# Sixteen mutants of a helical minibinder, and what they suggest about its target

The target is the HTH gntR-type domain-containing protein, and the binder is a 66-residue minibinder.

Target sequence: MNAAPHLPALLAAGETRLSAEQIYPRLFDAILEQRLPPGALLPEQALGHAFGVSRTVIRRVLGRLSDQQVVVQRPSHTAHLAAPDPDQARQVLSARRLAETTLITLAAQRARPAQVRQLRQLVDRERQHHESGERCAAIRLGGEFHLKLAQVAANAPLARFLNGLVPMTSLIIARYESPCCDHCAWQEHAAIIDAVEQGDAEAALGLMHKHLDRLEEKLDLK
Starting binder sequence: MLEEIRRELDMDDEEYDFFYMNYLFLMYLLDDLPPEEPSPEERQEYFEEFLDDFKEALEEKRRRRQ

A model of the two together, with the target as the first chain:
């Protein structure tokens, strides 16, 4: 018998006056950690109370999540979670594959050492959260790996396209991932970085295809 | 109180499960905040706003079913 899900503490002891940038990952992780129903309401006043910030700051964070299609925000309406069904989830993954296979070959050709270091730092943070049992933070950072990789590829229109798909995929993973799945996405990300660092576009492309195959296989999209 | 709201809005089991999950999330946000719990007046205000928002969402879901 499962107990109702609990959100982790949203504020560390003594924290006050967080910026929108500081709140975004905490709210996103809280959304991913709660087994909220599709279309769940995100009450702005209560969220402002929870984070100790104004409703205006909360609206800015929700606006970012809305740009990323994780949240639906409309004027004069309470924001709510997006509700992708299995068919929409498959469509998102298909769109990601098309864009990311193009982006990965560009990234392998264009990556500079500083960008490779930034990618490795991101994957190391993903690994740390995974090993600490912080599943949803690891999911979010795994998504950020793909968004950073798109920045390395230096195609702004495709990067903007992925910004609306990758964060939504994090919500899809949190909702649909099989309970018995324990594959290590960060290891696959690390292997992709190795190929990108070597400038090996063919290897990077193959690794990205396999990574996206494994992502789709672990989702229970009936 | 929750049962009265269910009757007033004529919610079926699926609609009530959705309501209840959203209610639990609201209570978590209100009850888990040190050092300042909301005043009784603030708590009531947050709940009334939630309920108004939920009524709108419920009506929209019901329209989409038609």
């Amino acid at each position: 018998m499962n107990a109702a899900p609990h959100l982790p503490a949203l504020l560390a002891a003594g924290e006050t006056r967080l910026s929108a940038e500081q709140i975004y990952p905490r709210l996103f992780d809280a959304i991913l950690e709660q087994r909220l129903p599709p279309g769940a309401l995100l009450p702005e006043q209560a969220l402002g109370h929870a984070f100790g910030v104004s409703r205006t700051v909360i609206r800015r964070v929700l606006g970012r999540l809305s740009d990323q299609q994780v949240v639906v925000q409309r004027p004069s309406h309470t924001a709510h979670l997006a509700a992708p069904d299995p068919d929409q989830a498959r469509q998102v993954l298909s769109a990601r594959r098309l864009a990311e296979t193009t982006l990965i070959t560009l990234a392998a050709q264009r990556a500079r050492p500083a960008q490779v270091r930034q990618l490795r730092q991101l994957v190391d943070r993903e690994r740390q959260h995974h090993e600490s049992g912080e599943r949803c933070a690891a999911i979010r950072l795994g998504g950020e790996f793909h968004l950073k990789l798109a920045q390395v590829a230096a195609n702004a229109p495709l990067a903007r396209f992925l910004n609306g798909l990758v964060p939504m995929t994090s919500l899809i993973i949190a909702r649909y991932e099989s309970p018995c799945c324990d594959h290590c996405a960060w290891q696959e990300h690390a292997a992709i970085i190795d190929a990108v660092e070597q400038g090996d576009a063919e290897a990077a492309l193959g690794l990205m295809h396999k990574h996206l195959d494994r992502l789709e296989e672990k989702l229970d999209l009936k | 109180m929750l049962e009265e709201i269910r009757r007033e809005l004529d919610m079926d089991d699926e609609e009530y499960d959705f309501f209840y999950m959203n209610y639990l999330f609201l209570m978590y946000l209100l009850d888990d905040l040190p050092p300042e719990e909301p005043s009784p007046e603030e708590r009531q205000e947050y709940f009334e706003e939630f309920l108004d928002d939920f009524k709108e969402a419920l009506e929209e879901k019901r329209r989409r079913r038609q």

Every structure and every binding outcome described here is computed; none has been measured.

1. Does L29I, a replacement on the binder's second helix, make this binder stickier to the target? Yes, it is predicted to be stickier, and the replacement is carried forward. Leu29 lies against the target's Pro43, Ala46, Leu47 and Ala50. Ile29 keeps the first three and gives up Ala50. Nearby, the binder's Tyr28 loses its side-chain hydrogen bond to the backbone of the target's Leu7 but now rests on Gln34. Both side chains are greasy and equal in size, so the site keeps its character. The contacts alone don't explain the gain.

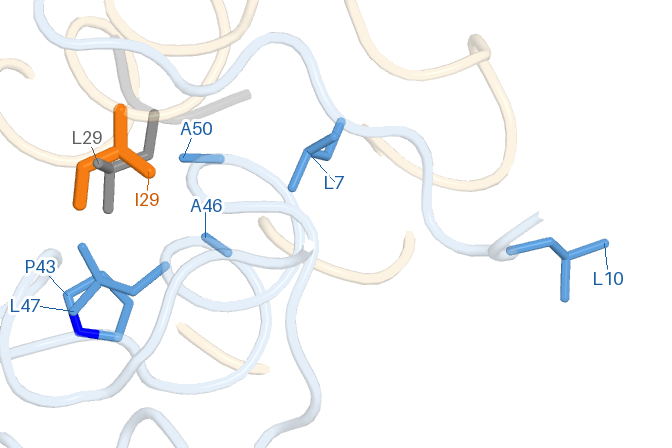
Close-up of L29I, with the old side chain in gray, the new one in orange and the target's Leu7, Leu10, Pro43, Ala46, Leu47 and Ala50 in blue. Throughout, dashed lines are the polar contacts of just the one model drawn; the text follows the consensus of the predictions, so the two can differ.

2. Does the E60D mutant, changed on the binder's third helix, bind the target less well than the best design so far? No, it is predicted to bind just as well, so the best design stays as it was. Glu60 forms a salt bridge with the target's Arg74, and Asp60 forms one too. Aspartate is one carbon shorter but carries the same negative charge. That shared charge is probably what matters here, with the small difference in length tolerated.

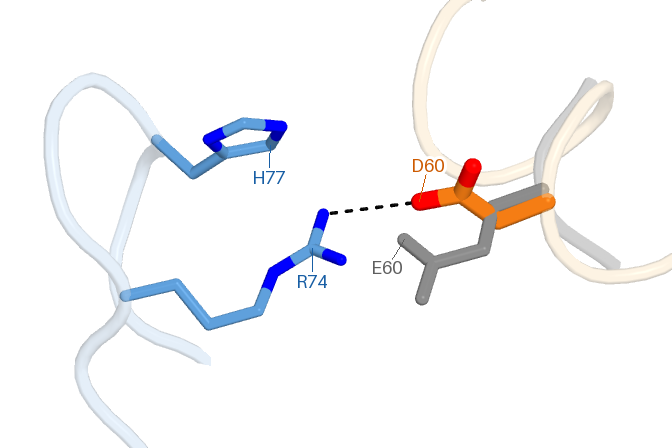
Close-up of E60D, with the target's Arg74 and His77.

3. How does the P38A mutant, altered in the loop between the binder's second and third helices, bind compared with the best design so far? It is predicted to bind far more weakly, and it is set aside. Pro38 sits against the target's His49, while the smaller Ala38 hardly reaches it. The losses spread: the binder's Leu30 leaves Ala46, Pro34 leaves His49, and Glu49 loses its salt bridge with Arg55. Leu33 picks up His49, which doesn't make up for this. Alanine probably offers too little surface to hold the loop against the histidine.

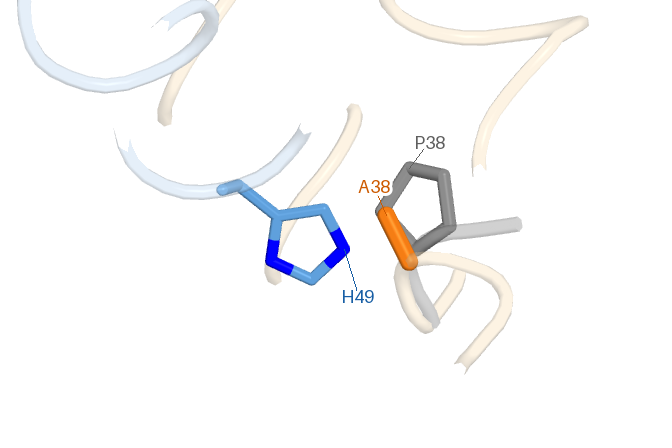
Close-up of P38A, with the old binder laid onto the new pose and the target's His49 shown.

4. How would binding shift if the binder took on L30F and L33I together, both on its second helix? It would likely weaken, and by a lot, so neither is kept. In the best design so far, Leu30 touches the target's Ala46, and Leu33 lies against Ala50 and Phe51. With both replaced, the model doesn't settle on a reliable placement, so no new contacts can be read for Phe30 or Ile33. One possibility is that the bulkier phenylalanine fits poorly beside small alanines, but the pair can't be separated.

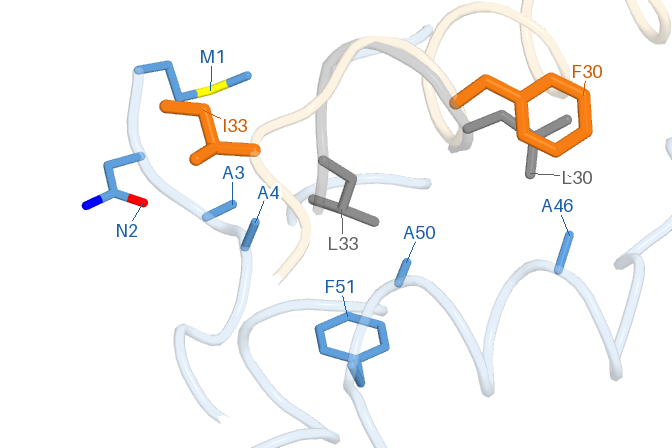
Close-up of L30F and L33I, with the mutant laid onto the earlier design's pose and the target's Met1, Asn2, Ala3, Ala4, Ala46, Ala50 and Phe51 shown.

5. Does L30S, a single replacement on the second helix, hurt the binder's binding? Yes, the prediction is that it hurts badly, and the best design so far is unchanged. Leu30 rests on the target's Ala46; Ser30 makes only a faint contact with Ala50. The whole binder also shifts. Phe25 and Ile29 both come away from Pro43, and Tyr28 leaves Gln34, while Phe25 gains Ala30. Serine is small and polar, so it probably can't supply the greasy contact that leucine gives here.

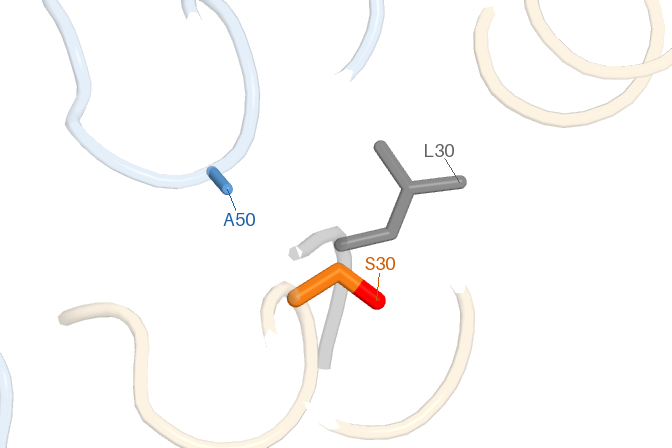
Close-up of L30S, with the old binder laid onto the new pose and the target's Ala50 shown.

6. Does the pairing of P38V in the loop with Y46T on the third helix make this binder stickier? No, it is predicted to be less sticky, and neither replacement is kept. Val38 still touches the target's His49, as Pro38 did. Tyr46 lies against Gln45, Ala46 and His49; Thr46 keeps the first two, adds a hydrogen bond to Gln45 and loses His49. The binder shifts, and Glu36's backbone hydrogen bond to His49 disappears. Threonine is much smaller than tyrosine and not aromatic, which may explain the lost histidine contact, though the drop belongs to the pair.

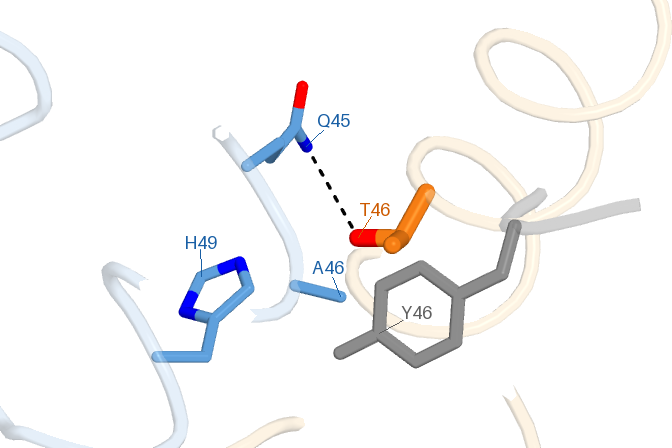
Close-up of Y46T, with the target's Gln45, Ala46 and His49.

7. Does the mutant carrying L26M on the second helix and E45D on the third bind less well than the best design so far? Yes, far less well by prediction, so both are dropped. Leu26 touches the target's Pro43, and Met26 touches both Pro43 and Ala46. Glu45 only grazes Gln45, and Asp45 has no lasting contact. Elsewhere, Leu30 loses Ala46, Pro38 loses His49, and so does the backbone of Glu36. The edited positions show little damage themselves, so the contacts don't say why the loop lets go, or which replacement is responsible.

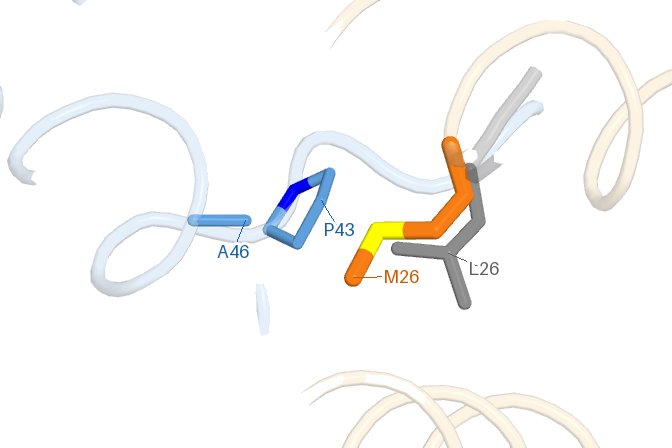
Close-up of L26M, with the target's Pro43 and Ala46.

8. How does the mutant with F25I on the second helix and E45H on the third bind compared with the best design so far? It is predicted to bind far more weakly, and the best design stands. Phe25 lies against the target's Gln34, Leu36, Leu42 and Pro43, a broad patch for one side chain, whereas Glu45 only grazes Gln45. The mutant's pose is too uncertain to show what Ile25 or His45 does. Isoleucine is smaller than phenylalanine and lacks its flat ring, so it may cover less of that patch, but the histidine could also contribute.

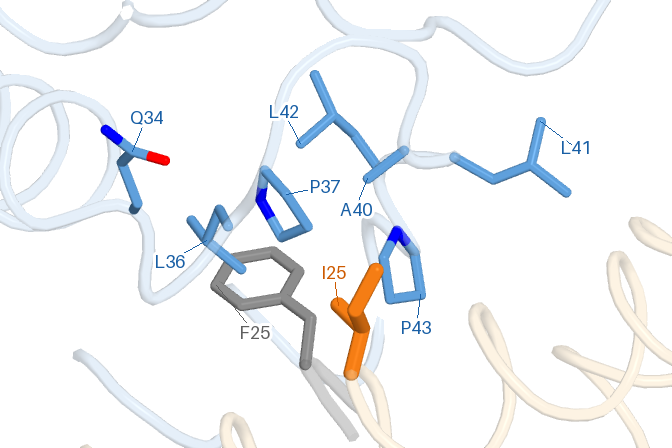
Close-up of F25I, with the target's Gln34, Leu36, Pro37, Ala40, Leu41, Leu42 and Pro43.

9. How would binding shift if the binder took on N22Y on its second helix and E49Q on its third? It would likely weaken a great deal, and neither is carried forward. Asn22 rests on the target's Ala40, and its side chain hydrogen-bonds to the backbone of Leu41. Glu49 lies on Gln45 and forms a salt bridge with Arg55. The mutant has no dependable pose from which to read replacements for these contacts. Glutamine has no charge, so it can't form that salt bridge, which is a plausible part of the loss; the bulk of Tyr22 may be another.

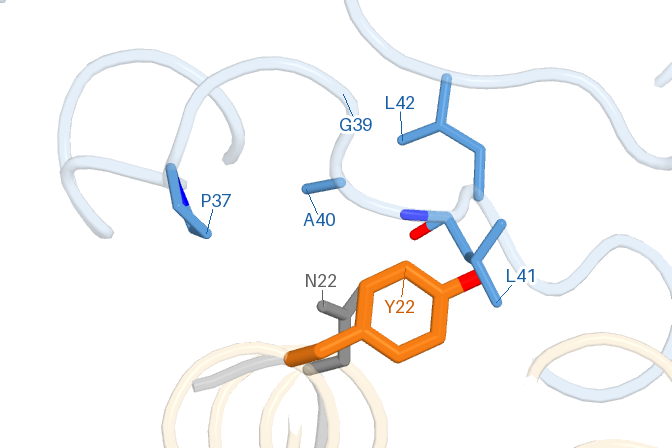
Close-up of N22Y, with the mutant laid onto the earlier design's pose and the target's Pro37, Gly39, Ala40, Leu41 and Leu42 shown.

10. Do D53L and E56K, both on the third helix, hurt the binder's binding? Yes, they are predicted to hurt it severely, and the best design so far keeps its acids. Asp53 hydrogen-bonds to the target's Thr78, and Glu56 to His77. Leu53 touches Pro43 and Thr78 but can't hydrogen-bond through its side chain, and Lys56 merely brushes Thr78. Phe18 also loses Pro37 and Ala40, and Phe25 loses Pro43. Trading two polar, acidic partners for a greasy one and a positive one probably costs the hydrogen bonds, though their separate shares are unknown.

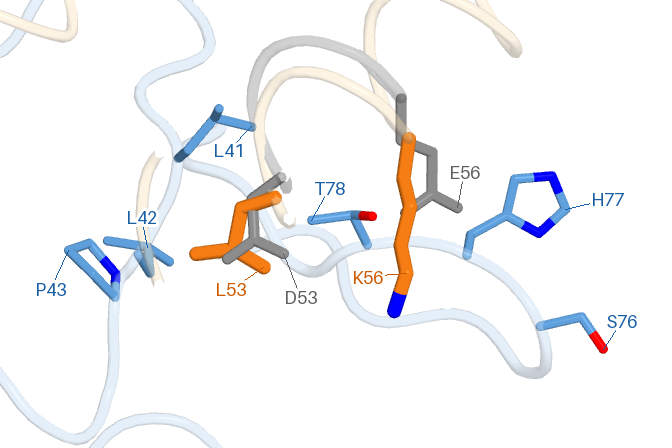
Close-up of D53L and E56K, with the target's Leu41, Leu42, Pro43, Ser76, His77 and Thr78.

11. Does combining F25L on the second helix with P38D in the loop make this binder stickier? No, it is predicted to be far less sticky, and both are discarded. Phe25 covers the target's Gln34, Leu36, Leu42 and Pro43, while Pro38 sits on His49. Once again the mutant's placement is too unsure to reveal new contacts. Leucine, like isoleucine before it, is smaller than phenylalanine and has no ring, so poorer coverage is a reasonable guess. The charged aspartate changes the loop at the same time, so neither can be blamed alone.

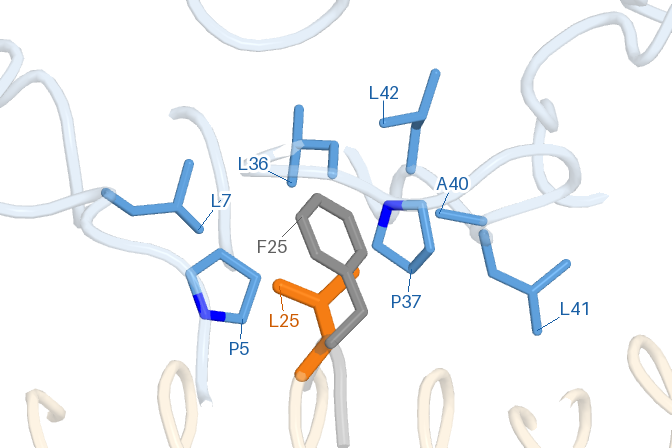
Close-up of F25L, with the target's Pro5, Leu7, Leu36, Pro37, Ala40, Leu41 and Leu42.

12. Does the P38S mutant, a lone replacement in the loop, bind less well than the best design so far? Yes, far less well according to the prediction, so Pro38 stays. Ser38 keeps no stable contact with the target, where Pro38 had His49. Pro34 and the backbone of Glu36 lose the same histidine, and Leu30 loses Ala46. Asp32 gains contacts with Ala9 and Leu10, including a hydrogen bond to Leu10's backbone, without rescuing the design. Serine, small and polar, probably gives His49 too little greasy surface.

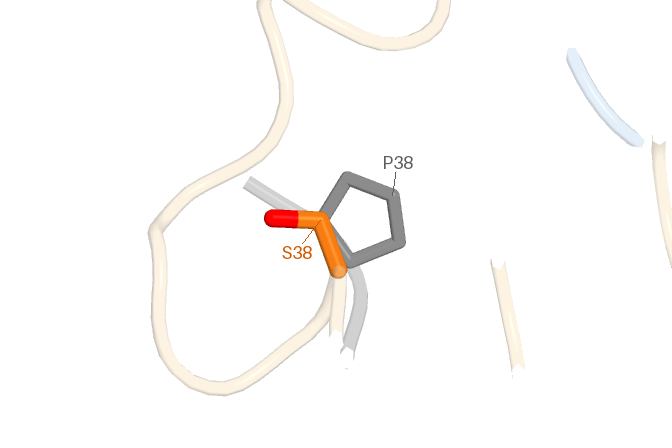
Close-up of P38S, with the old binder laid onto the new pose and no target residue close enough to be drawn.

13. How does the mutant with L33W on the second helix and F50V on the third bind compared with the best design so far? Its binding is predicted to be far weaker, and neither replacement is kept. Leu33 lies against the target's Ala50 and Phe51, while Phe50 has only a marginal contact with Leu41. No trustworthy pose emerges for Trp33 or Val50. Tryptophan is much larger than leucine and may crowd this spot, but valine's smaller size on the other helix could matter as well.

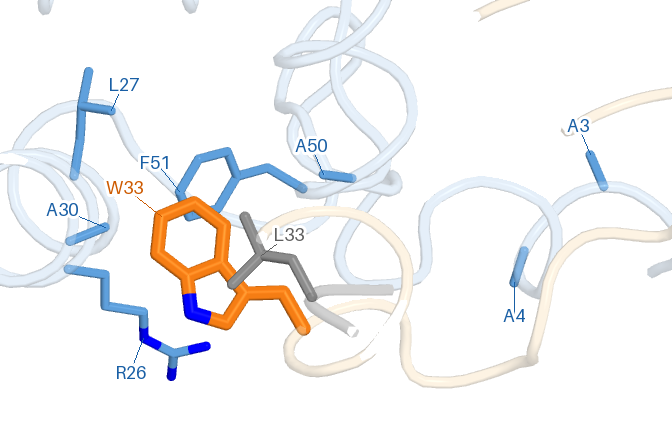
Close-up of L33W, with the target's Ala3, Ala4, Arg26, Leu27, Ala30, Ala50 and Phe51.

14. How would binding shift if the binder took on F25W on its second helix and E37P in its loop? It would probably strengthen by a large margin, and both replacements are carried forward. Phe25 touches the target's Gln34, Leu36, Leu42 and Pro43. Trp25 gives up Pro43, keeps the rest, adds Ala30 and Ile31, and hydrogen-bonds through its side chain to Leu41's backbone. Position 37 barely meets His49 either way. Arg64 now sits near Arg74, a mild drawback of like charges. Tryptophan's larger aromatic surface probably helps, though E37P's share is unresolved.

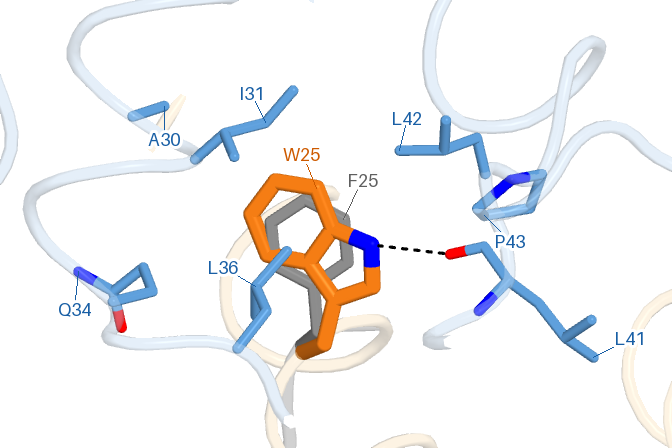
Close-up of F25W, with the target's Ala30, Ile31, Gln34, Leu36, Leu41, Leu42 and Pro43.

15. Do L26F on the second helix and P34A in the loop hurt the binder's binding? No, the pair is predicted to help, and both join the best design so far. Leu26 touches the target's Pro43; Phe26 touches Ala46 instead. Pro34 rests on His49 and Ala50, and the smaller Ala34 keeps only Ala50. Leu30 gains His49, while Tyr46 gives up Ala46. Leu30's new contact may make up for what position 34 loses, but the contacts don't show which replacement brings the improvement.

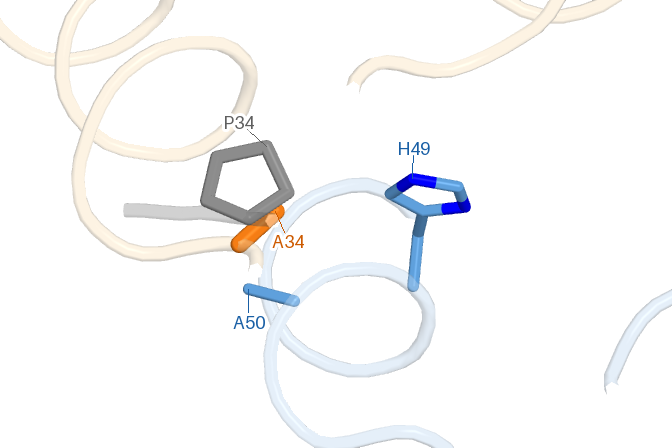
Close-up of P34A, with the target's His49 and Ala50.

16. Does N22M, on the second helix, make this binder stickier? No, it is predicted to be about equally sticky, so Asn22 remains. Asn22's side chain hydrogen-bonds to the backbone of the target's Leu41. Met22 loses that bond but lies against Pro37, Ala40 and Leu41, while Trp25 loses its contact with Leu27. The greasy contact that methionine gains probably offsets the hydrogen bond it gives up.

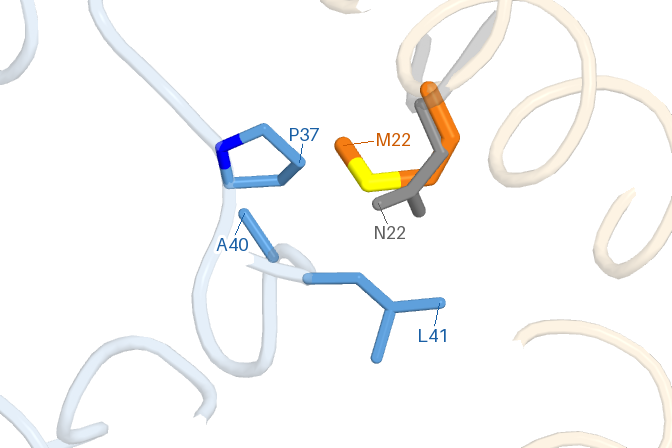
Close-up of N22M, with the target's Pro37, Ala40 and Leu41.

The best design overall is the mutant from the fifteenth trial, carrying L29I, F25W, E37P, L26F and P34A. It is predicted to bind far better than the starting binder.

Final binder sequence: MLEEIRRELDMDDEEYDFFYMNYLWFMYILDDLAPEPPSPEERQEYFEEFLDDFKEALEEKRRRRQ

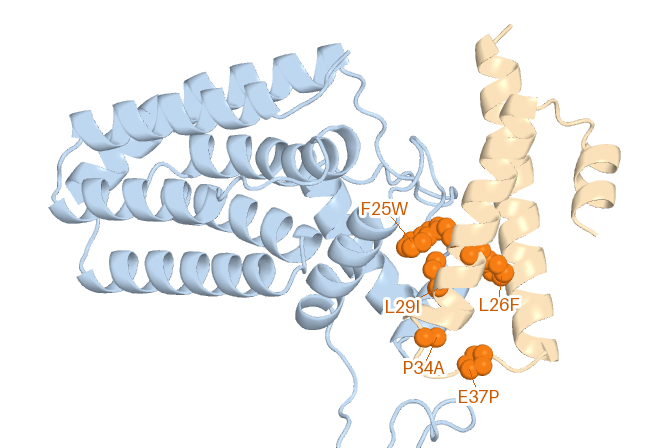
The whole final complex, with the target in pale blue, the binder in pale orange and the side chains that differ from the start as orange spheres.

What does this target want from a binder? The predictions favor a greasy second helix, a loop that holds His49, and an acidic third helix.

On the second helix, position 25 faces the broadest patch, from Ala30 to Leu42. They favor a large aromatic there, tryptophan above all; isoleucine and leucine both fare badly, though always alongside another replacement. Position 30 favors leucine: serine alone fails, and phenylalanine fails in a pair. Leucine is also the safer choice at 33, and isoleucine at 29. Position 26 accepts phenylalanine in a winning pair, while methionine appears only in a losing one. Position 22 takes asparagine or methionine equally well.

In the loop, proline at 38 is the clearest preference. Alanine and serine each fail alone, and valine and aspartate appear only in losing pairs. Alanine at 34 and proline at 37 are acceptable in the company tested.

On the third helix, the predictions favor acids facing Arg55, Arg74, His77 and Thr78. At 60, aspartate serves as well as glutamate. Keeping Asp53, Glu56 and Glu49 is prudent, as is keeping Tyr46 near Gln45 and His49, though the evidence at all four comes from paired replacements. What to avoid is small or polar side chains at 30 and 38, and the loss of the acids that meet the target's basic and polar edge.